The surface this antibody Fv covers is part helix and part loop, with lysines and arginines scattered among hydrophobic side chains. It belongs to an excisionase family DNA binding domain-containing protein from Ruminococcus.

Target sequence: MRKNKTKDMYRMMFPNYPDVVTVKEVSEMLHLSTKKVYQLVKANRIERIPCGRIIKITKTAVISFVLQSAQESGDSSV

Starting Fv: VH: QVQLQESGAELVRPGASVKLSCKASGYTSTYPDDNWVKQRPGQGLEWIGNIYTKNGNTNYNQKFKDKATLTVDKSSNTAYIQLSSPTSEDSAVYYCTRVDYGEMYWGQGTTLTVSA VL: DIQLTQSPALMSASPGEKVTMTCSASSSVSEFYWYQQKPRSSPKPWIYLADNLASGVPARFSGSGSGTSYSLTISSMEAEDAATYYCQQISESSATFGGGTKLELK

Folding the sequences together gives this model.
């Protein structure tokens, strides 16, 4: 179940966003400032595509961040 | 925080090749993007080009393609700009800048004077 | 290369006036920045990523825009705001500047 969550969520989450997104698009998707998104990428909390001048992020990486963040909160609460 | 320290002011004769440096210190990103900017006295800012320290790839403003050569030394975290065959038109302040995860860092500028 | 056209090239404002200057791009840009430069000083990062104020920039400044049209606004002019403002786009292959807007105190 857990190891396949990203694939399952890819079909349902962020349907109006492309497979590769910019920092601005991630800011909209997550309702975070662009500054916060850059901080998360710098900290490797959201994985970037490892090339290019402009930061690009796969939608899968955004979904993985959301799922990991929910798991960490749940684990702390339990 | 990233700090950019540029080399000192230069006075050169026309035609004598010159190389300016920009040393970055502090925490740096995985994909630093070092840029060079020219400003002649009383004039605006002109982007010369950029270089990625990770792979050495460059982009140049077409105006500067035959004037400037950008290089980087990864081990010293230092970027360089070499100006070929300087003329009085090359007399300017040269800034190095770095974009690092949406943050902009500027060096103090290096004044180049090409004597008549 | 993407061309940036700043308007106006020169403007004046009295203390307390609202100031708006614009920067138009020849095609859609990826990342957009503003700089403030005073005489005999290096440019200072002022607004990054179109609408984020750099550290120490007064709250009376704001940035907006997307695509090809961007603006910098000062809600109430102060004497210290007299400066030249440059816009910059950053794309995969270029990082061009606009020609500048010189803002003078009237």
């Amino acid at each position: 179940m857990r190891k396949n969550k990203t694939k399952d969520m890819y079909r349902m989450m962020f349907p109006n966003y492309p497979d590769v997104v910019t920092v601005k698009e991630v800011s909209e998707m997550l309702h975070l400032s662009t500054k916060k998104v850059y901080q998360l990428v710098k900290a490797n909390r959201i994985e970037r595509i490892p090339c290019g001048r402009i930061i690009k992020i796969t939608k899968t990486a955004v979904i993985s961040f959301v799922l990991q963040s929910a798991q960490e909160s749940g684990d702390s609460s339990v | 925080q990233v700090q950019l320290q540029e080399s000192g002011a230069e006075l050169v004769r026309p035609g004598a090749s010159v190389k300016l440096s920009c040393k970055a210190s502090g925490y740096t990103s995985t994909y630093p993007d070092d840029n060079w900017v020219k400003q002649r006295p009383g004039q605006g800012l002109e982007w010369i080009g950029n270089i990625y320290t990770k792979n050495g790839n460059t982009n140049y403003n077409q105006k500067f393609k035959d004037k400037a050569t950008l290089t980087v030394d990864k081990s010293s975290n230092t970027a360089y700009i070499q100006l070929s065959s300087p003329t009085s038109e090359d007399s300017a302040v040269y800034y190095c800048t770095r974009v690092d995860y949406g943050e902009m860092y500027w060096g103090q500028g290096t004044t180049l004077t090409v004597s008549a | 290369d993407i061309q940036l056209t700043q308007s106006p090239a020169l403007m004046s404002a009295s203390p307390g006036e609202k100031v708006t200057m614009t920067c138009s791009a020849s095609s859609s840009v990826s990342e957009f920045y503003w700089y403030q430069q005073k005489p005999r000083s290096s440019p200072k990062p002022w607004i990054y990523l179109a609408d984020n104020l750099a550290s120490g920039v007064p709250a009376r400044f704001s940035g907006s825009g997307s695509g090809t049209s961007y603006s910098l606004t000062i809600s109430s002019m102060e004497a210290e705001d007299a400066a030249t403002y440059y816009c910059q786009q950053i794309s995969e292959s270029s990082a061009t500047f606009g020609g500048g807007t010189k803002l003078e105190l009237k």

Every structure and outcome here is computed, so effects on binding are plausible guesses rather than measurements. Numbering runs sequentially along each chain, not by an antibody scheme. Binder residues are marked heavy or light, and all other numbered residues are the target's. Each trial builds on the current lead, initially the starting Fv.

What does heavy Y101T do to a tyrosine that rests against the target's Tyr38, Val41, Lys42 and Ile55?

Prediction: It scores level with the current lead and is not kept. Threonine only grazes the patch, while heavy Glu103 gains a salt bridge to Lys42, which may offset the lost packing.

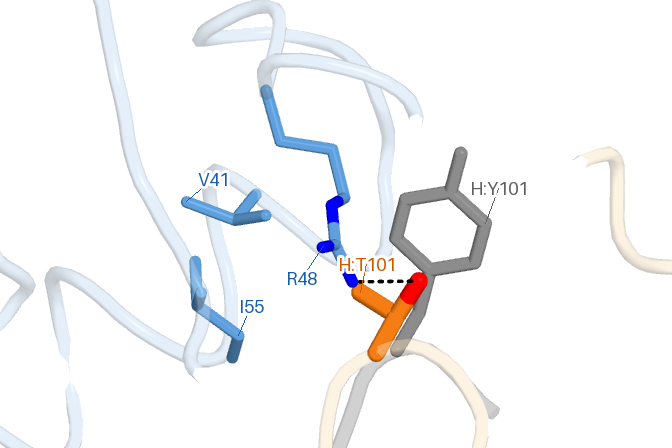
Heavy Y101T near target Val41, Arg48 and Ile55, with the old binder laid onto the new pose (old side chain gray, new orange, target residues blue). In every panel, a dashed line is a polar contact in that particular model; the text follows the consensus of the predictions, so the two can differ.

Light Ser91 hydrogen-bonds to Arg53 through its backbone. What happens with light S91Q?

Prediction: No real difference is expected, so serine stays. Light Glu92 loses its packing against Ile54, but the backbone bond survives, probably because it needs no particular side chain.

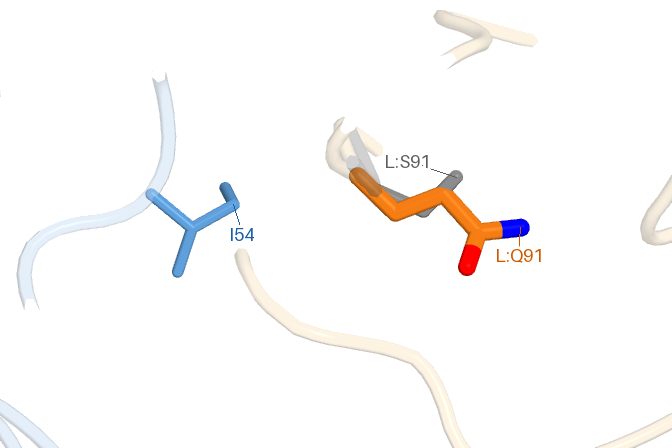
Light S91Q beside target Ile54.

How about heavy D33Y + light S30N + light L49F + light S91T? Heavy Asp33 forms a salt bridge with Arg53, light Ser30 touches Ile54, light Leu49 lies against Tyr38, and light Ser91 makes its backbone bond.

Prediction: The set scores far below the current lead, and the binder cannot be placed reliably. Losing the salt bridge is a plausible cause, though no change is isolated.

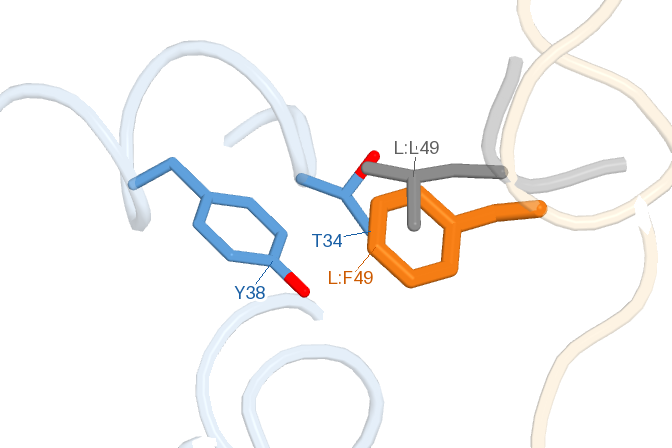
Light L49F near target Thr34 and Tyr38, with the variant laid onto the earlier pose.

What comes of heavy Y31F + heavy N35P + light S30T + light S94F? Heavy Tyr31 touches Arg48 and Pro50, hydrogen-bonding to the latter's backbone. Light Ser30 meets Ile54, while heavy Asn35 and the backbone of light Ser94 bond to Arg53.

Prediction: Together they are expected to hurt. The pose is uncertain, so contacts cannot identify the cause, although proline cannot replace asparagine's side-chain hydrogen bonding.

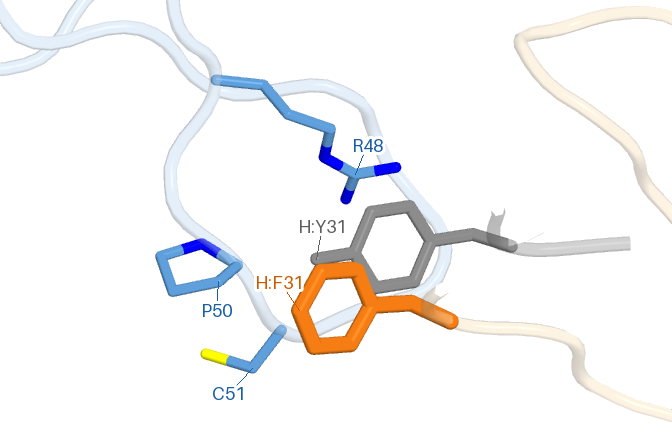
Heavy Y31F with target Arg48, Pro50 and Cys51.

Heavy Tyr52 leans on Arg53. How does heavy Y52K fare?

Prediction: It underperforms in silico, with no dependable pose. Replacing an aromatic ring with a positive charge beside arginine probably trades packing for repulsion.

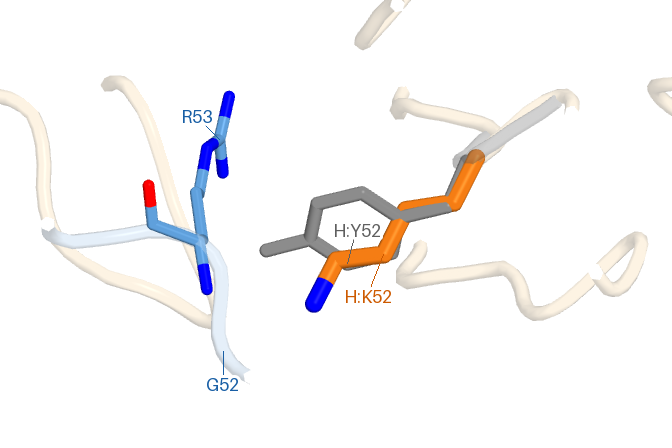
Heavy Y52K near target Gly52 and Arg53, with the variant laid onto the earlier pose.

What does heavy Y31D do, replacing the tyrosine that contacts Arg48 and Pro50?

Prediction: It scores above the current lead and takes its place. The aspartate makes no steady target contact, and light Ile90 stops packing against Arg53, so contacts do not explain the gain. A negative charge may simply suit this basic surface.

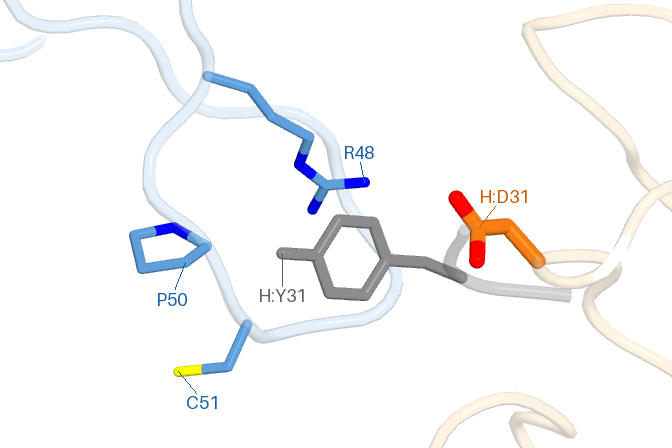
Heavy Y31D with target Arg48, Pro50 and Cys51.

Heavy Asp33 both touches Arg53 and pairs with its charge. What follows from heavy D33Q?

Prediction: The change is predicted to destabilize the complex severely, and no trustworthy pose emerges. Glutamine can hydrogen-bond but is neutral, suggesting that the charge matters here.

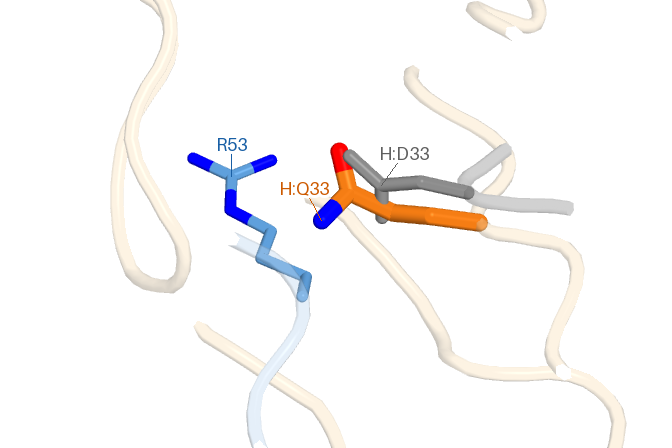
Heavy D33Q beside target Arg53, with the variant laid onto the earlier pose.

And heavy D33W, at that same partner of Arg53?

Prediction: It scores below the current lead. Tryptophan still lies against Arg53, which gains a salt bridge with light Glu31 but loses its contacts with heavy Asn35 and heavy Asn50. The ring and the substitute charge pair may explain why this costs less than glutamine.

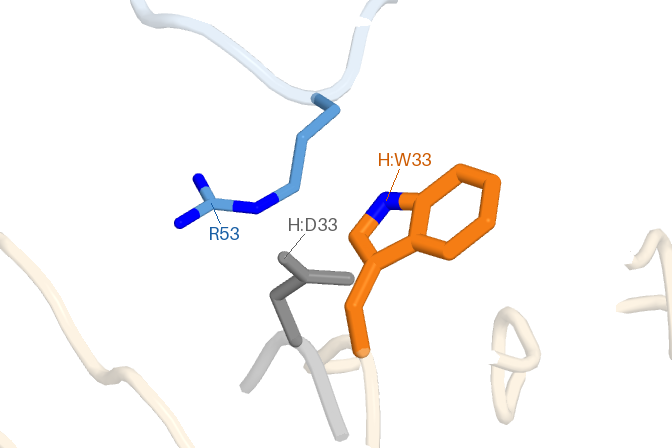
Heavy D33W beside target Arg53.

Heavy Tyr52 now touches Gly52 and Arg53. What is the effect of heavy Y52W?

Prediction: It is predicted to stabilize the complex and joins heavy Y31D in the current lead. Tryptophan keeps both contacts and reaches Cys51, so broader coverage of the loop is a likely reason. Elsewhere, light Leu49 gains a backbone hydrogen bond to Lys24, while light Ser30 leaves Ile54 and light Glu31 loses its bond to Tyr38.

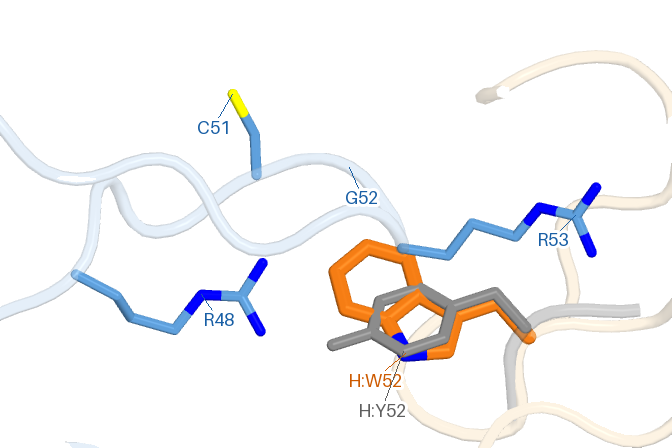
Heavy Y52W with target Arg48, Cys51, Gly52 and Arg53.

How does light S91T do alone, at the serine whose backbone bonds to Arg53?

Prediction: It is expected to hurt. That bond remains, but light Leu49 loses its bond to Lys24 and light Glu92 its packing against Ile54. Glutamine lost the same packing without penalty, so the trouble may lie in threonine's branching next to the backbone.

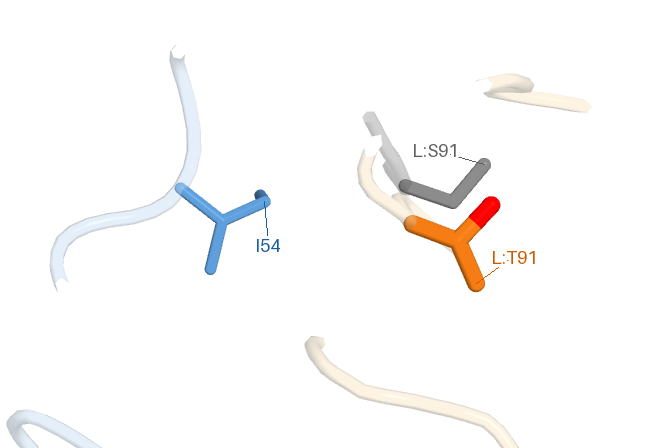
Light S91T beside target Ile54.

What about heavy P32D + heavy W52Y + heavy M104E + light I90V? Heavy Pro32 and heavy Met104 have no steady target contact, heavy Trp52 covers Cys51 through Arg53, and light Ile90 just brushes Arg53 and Ile54.

Prediction: The combination outperforms the current lead in silico, and all four changes carry forward. The restored heavy Tyr52 hydrogen-bonds to Arg48 and touches Cys51 and Gly52, while light Val90 settles against Arg53. Heavy Tyr101 trades Tyr38 for Arg48, and light Tyr48 picks up Tyr38. Neither new acid contacts the target steadily, though both could complement its charge. No single change can claim the credit.

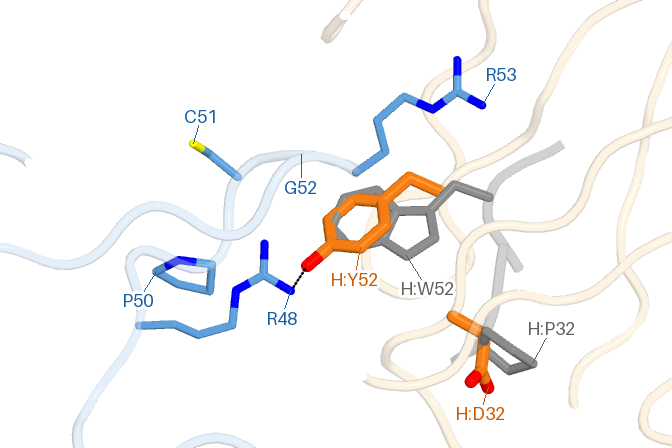
Heavy W52Y + heavy P32D with target Arg48 and Pro50 through Arg53.

Where does heavy D31R + heavy N35R + heavy Y101L + light Y48G land? Heavy Asp31 now forms a salt bridge with Arg48, and heavy Asn35 bonds to Arg53. Heavy Tyr101 meets Val41, Lys42, Arg48 and Ile55, and the framework residue light Tyr48 touches Tyr38.

Prediction: It scores far below the current lead. The pose shifts, with heavy Arg31 pairing with Glu47, heavy Leu101 skimming Lys42, and heavy Arg35 and light Gly48 making no steady contact. The salt bridges from heavy Asp33 to Arg53 and heavy Asp100 to Lys42 both break, which probably contributes.

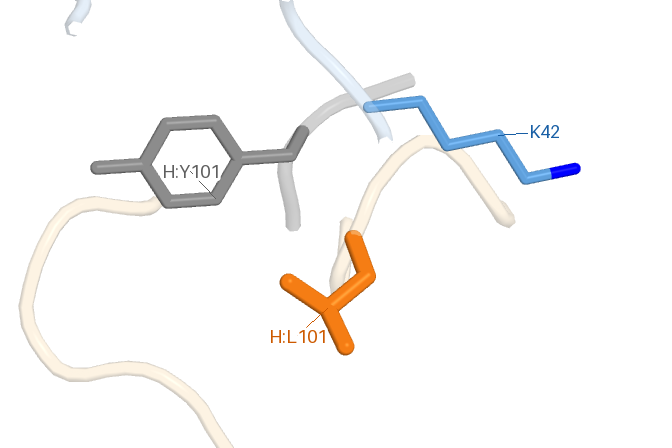
Heavy Y101L near target Lys42, with the old binder laid onto the new pose.

Heavy Gly102 sits just within reach of Tyr38. What does heavy G102R bring?

Prediction: It is expected to hurt badly, even though arginine packs against Tyr38. The contacts do not account for this. The loop may need glycine's flexibility, or the basic target may repel the added charge.

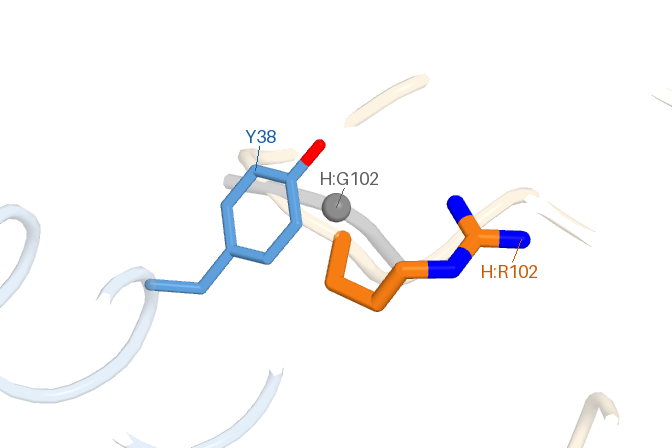
Heavy G102R beside target Tyr38.

What happens with light S91L, again at the backbone contact to Arg53?

Prediction: It scores about even with the current lead and is not adopted. The bond persists. Like glutamine, leucine is unbranched at its first side-chain carbon, which fits the suggested reason for threonine's penalty.

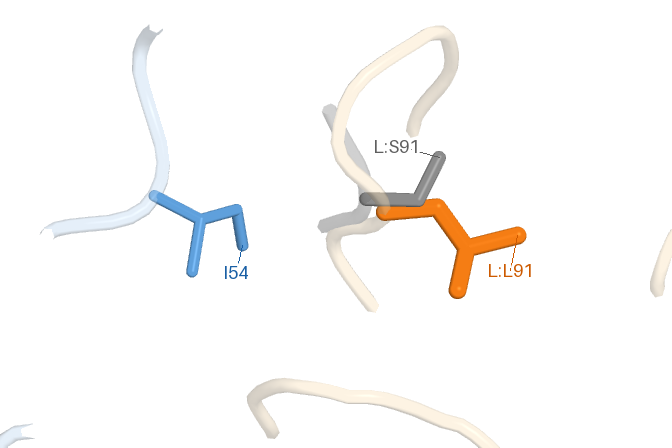
Light S91L beside target Ile54.

How does heavy N35Y + heavy Y101K + light S91Q + light E92W compare? Heavy Asn35 and light Ser91 bond to Arg53, and heavy Tyr101 covers the patch around Val41. Light Glu92 touches Gly52 and Ile54 and hydrogen-bonds to the backbone of Arg53 and Ile54.

Prediction: The set is predicted to destabilize the complex greatly, leaving its pose unresolved. Crowding around Arg53 and a lysine near basic residues are both possible causes.

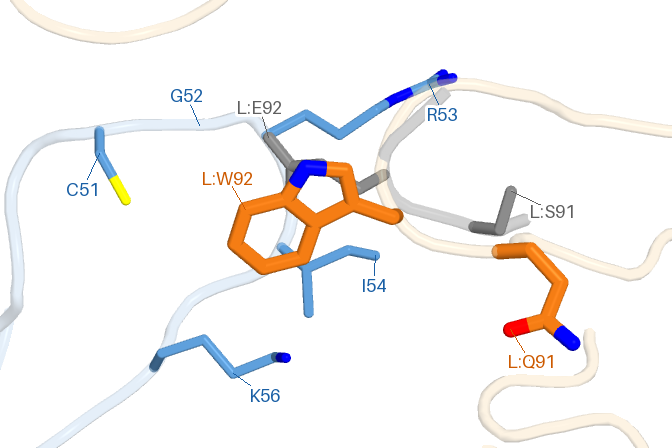
Light E92W + light S91Q near target Cys51 through Ile54 and Lys56, with the variant laid onto the earlier pose.

Heavy Asn55 makes glancing contact with Cys51. What does heavy N55W do?

Prediction: It performs much like the current lead in silico, so asparagine stays. Tryptophan only brushes Pro50. Light Glu92 gains packing against Arg53, while some packing against Cys51, Arg48 and Tyr38 is lost. This position is probably peripheral.

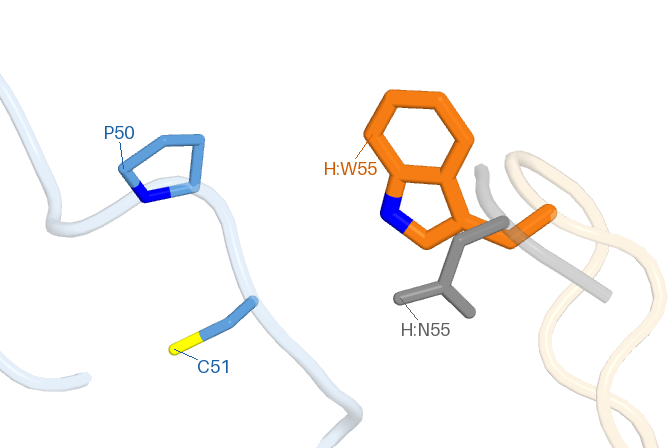
Heavy N55W with target Pro50 and Cys51.

What results from heavy Y101D + light L49R + light S91I + light S94V? Heavy Tyr101 covers the Val41 patch, light Leu49 rests on Thr34 and Tyr38, and both serines make backbone bonds to Arg53.

Prediction: It underperforms by a wide margin in silico, with no reliable placement. Putting charges at two packing positions may be responsible, as may two branched side chains in the light chain's third loop.

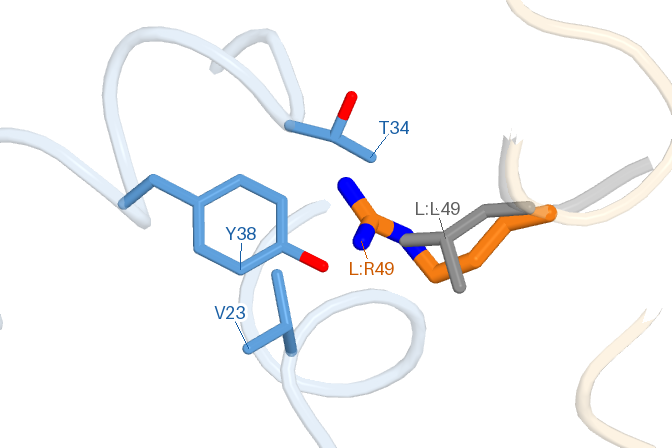
Light L49R near target Val23, Thr34 and Tyr38, with the variant laid onto the earlier pose.

The best design overall comes from the eleventh trial. It differs from the start by heavy Y31D + heavy P32D + heavy M104E + light I90V, with heavy position 52 back to tyrosine. It scores far above the starting Fv, and its interface is predicted with confidence.

Final Fv: VH: QVQLQESGAELVRPGASVKLSCKASGYTSTDDDDNWVKQRPGQGLEWIGNIYTKNGNTNYNQKFKDKATLTVDKSSNTAYIQLSSPTSEDSAVYYCTRVDYGEEYWGQGTTLTVSA VL: DIQLTQSPALMSASPGEKVTMTCSASSSVSEFYWYQQKPRSSPKPWIYLADNLASGVPARFSGSGSGTSYSLTISSMEAEDAATYYCQQVSESSATFGGGTKLELK

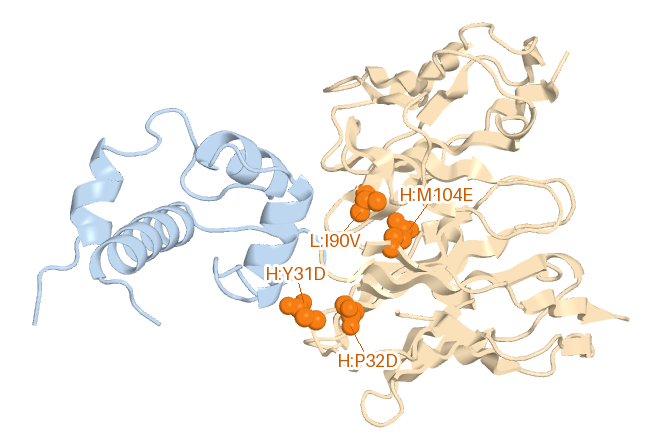
The final complex, with the target pale blue, the binder pale orange and side chains that differ from the start as orange spheres.

The predictions favor a binder organized around the target's Arg53. That means aspartate at heavy 33 for the salt bridge, supported in the modelled interface by heavy Asn35, heavy Asn50, light Val90 and the backbones of light Ser91 and light Ser94. An aromatic ring at heavy 52 covers the same target loop, and light Glu92 holds its backbone.

Around that core, the favored design meets basic residues with acids: heavy Asp31 with Arg48, heavy Asp100 with Lys42, and light Asp51 with Lys24. Light Tyr48, light Leu49 and heavy Tyr101 cover the helical face, although threonine is tolerated at heavy 101 in the starting design. Heavy 55 accepts tryptophan, and light 91 accepts glutamine or leucine.

The predictions disfavor removing the charge at heavy 33, lysine at heavy 52, arginine at heavy 102 and threonine at light 91. Replacing several firm contacts at once also scores poorly each time it is tried.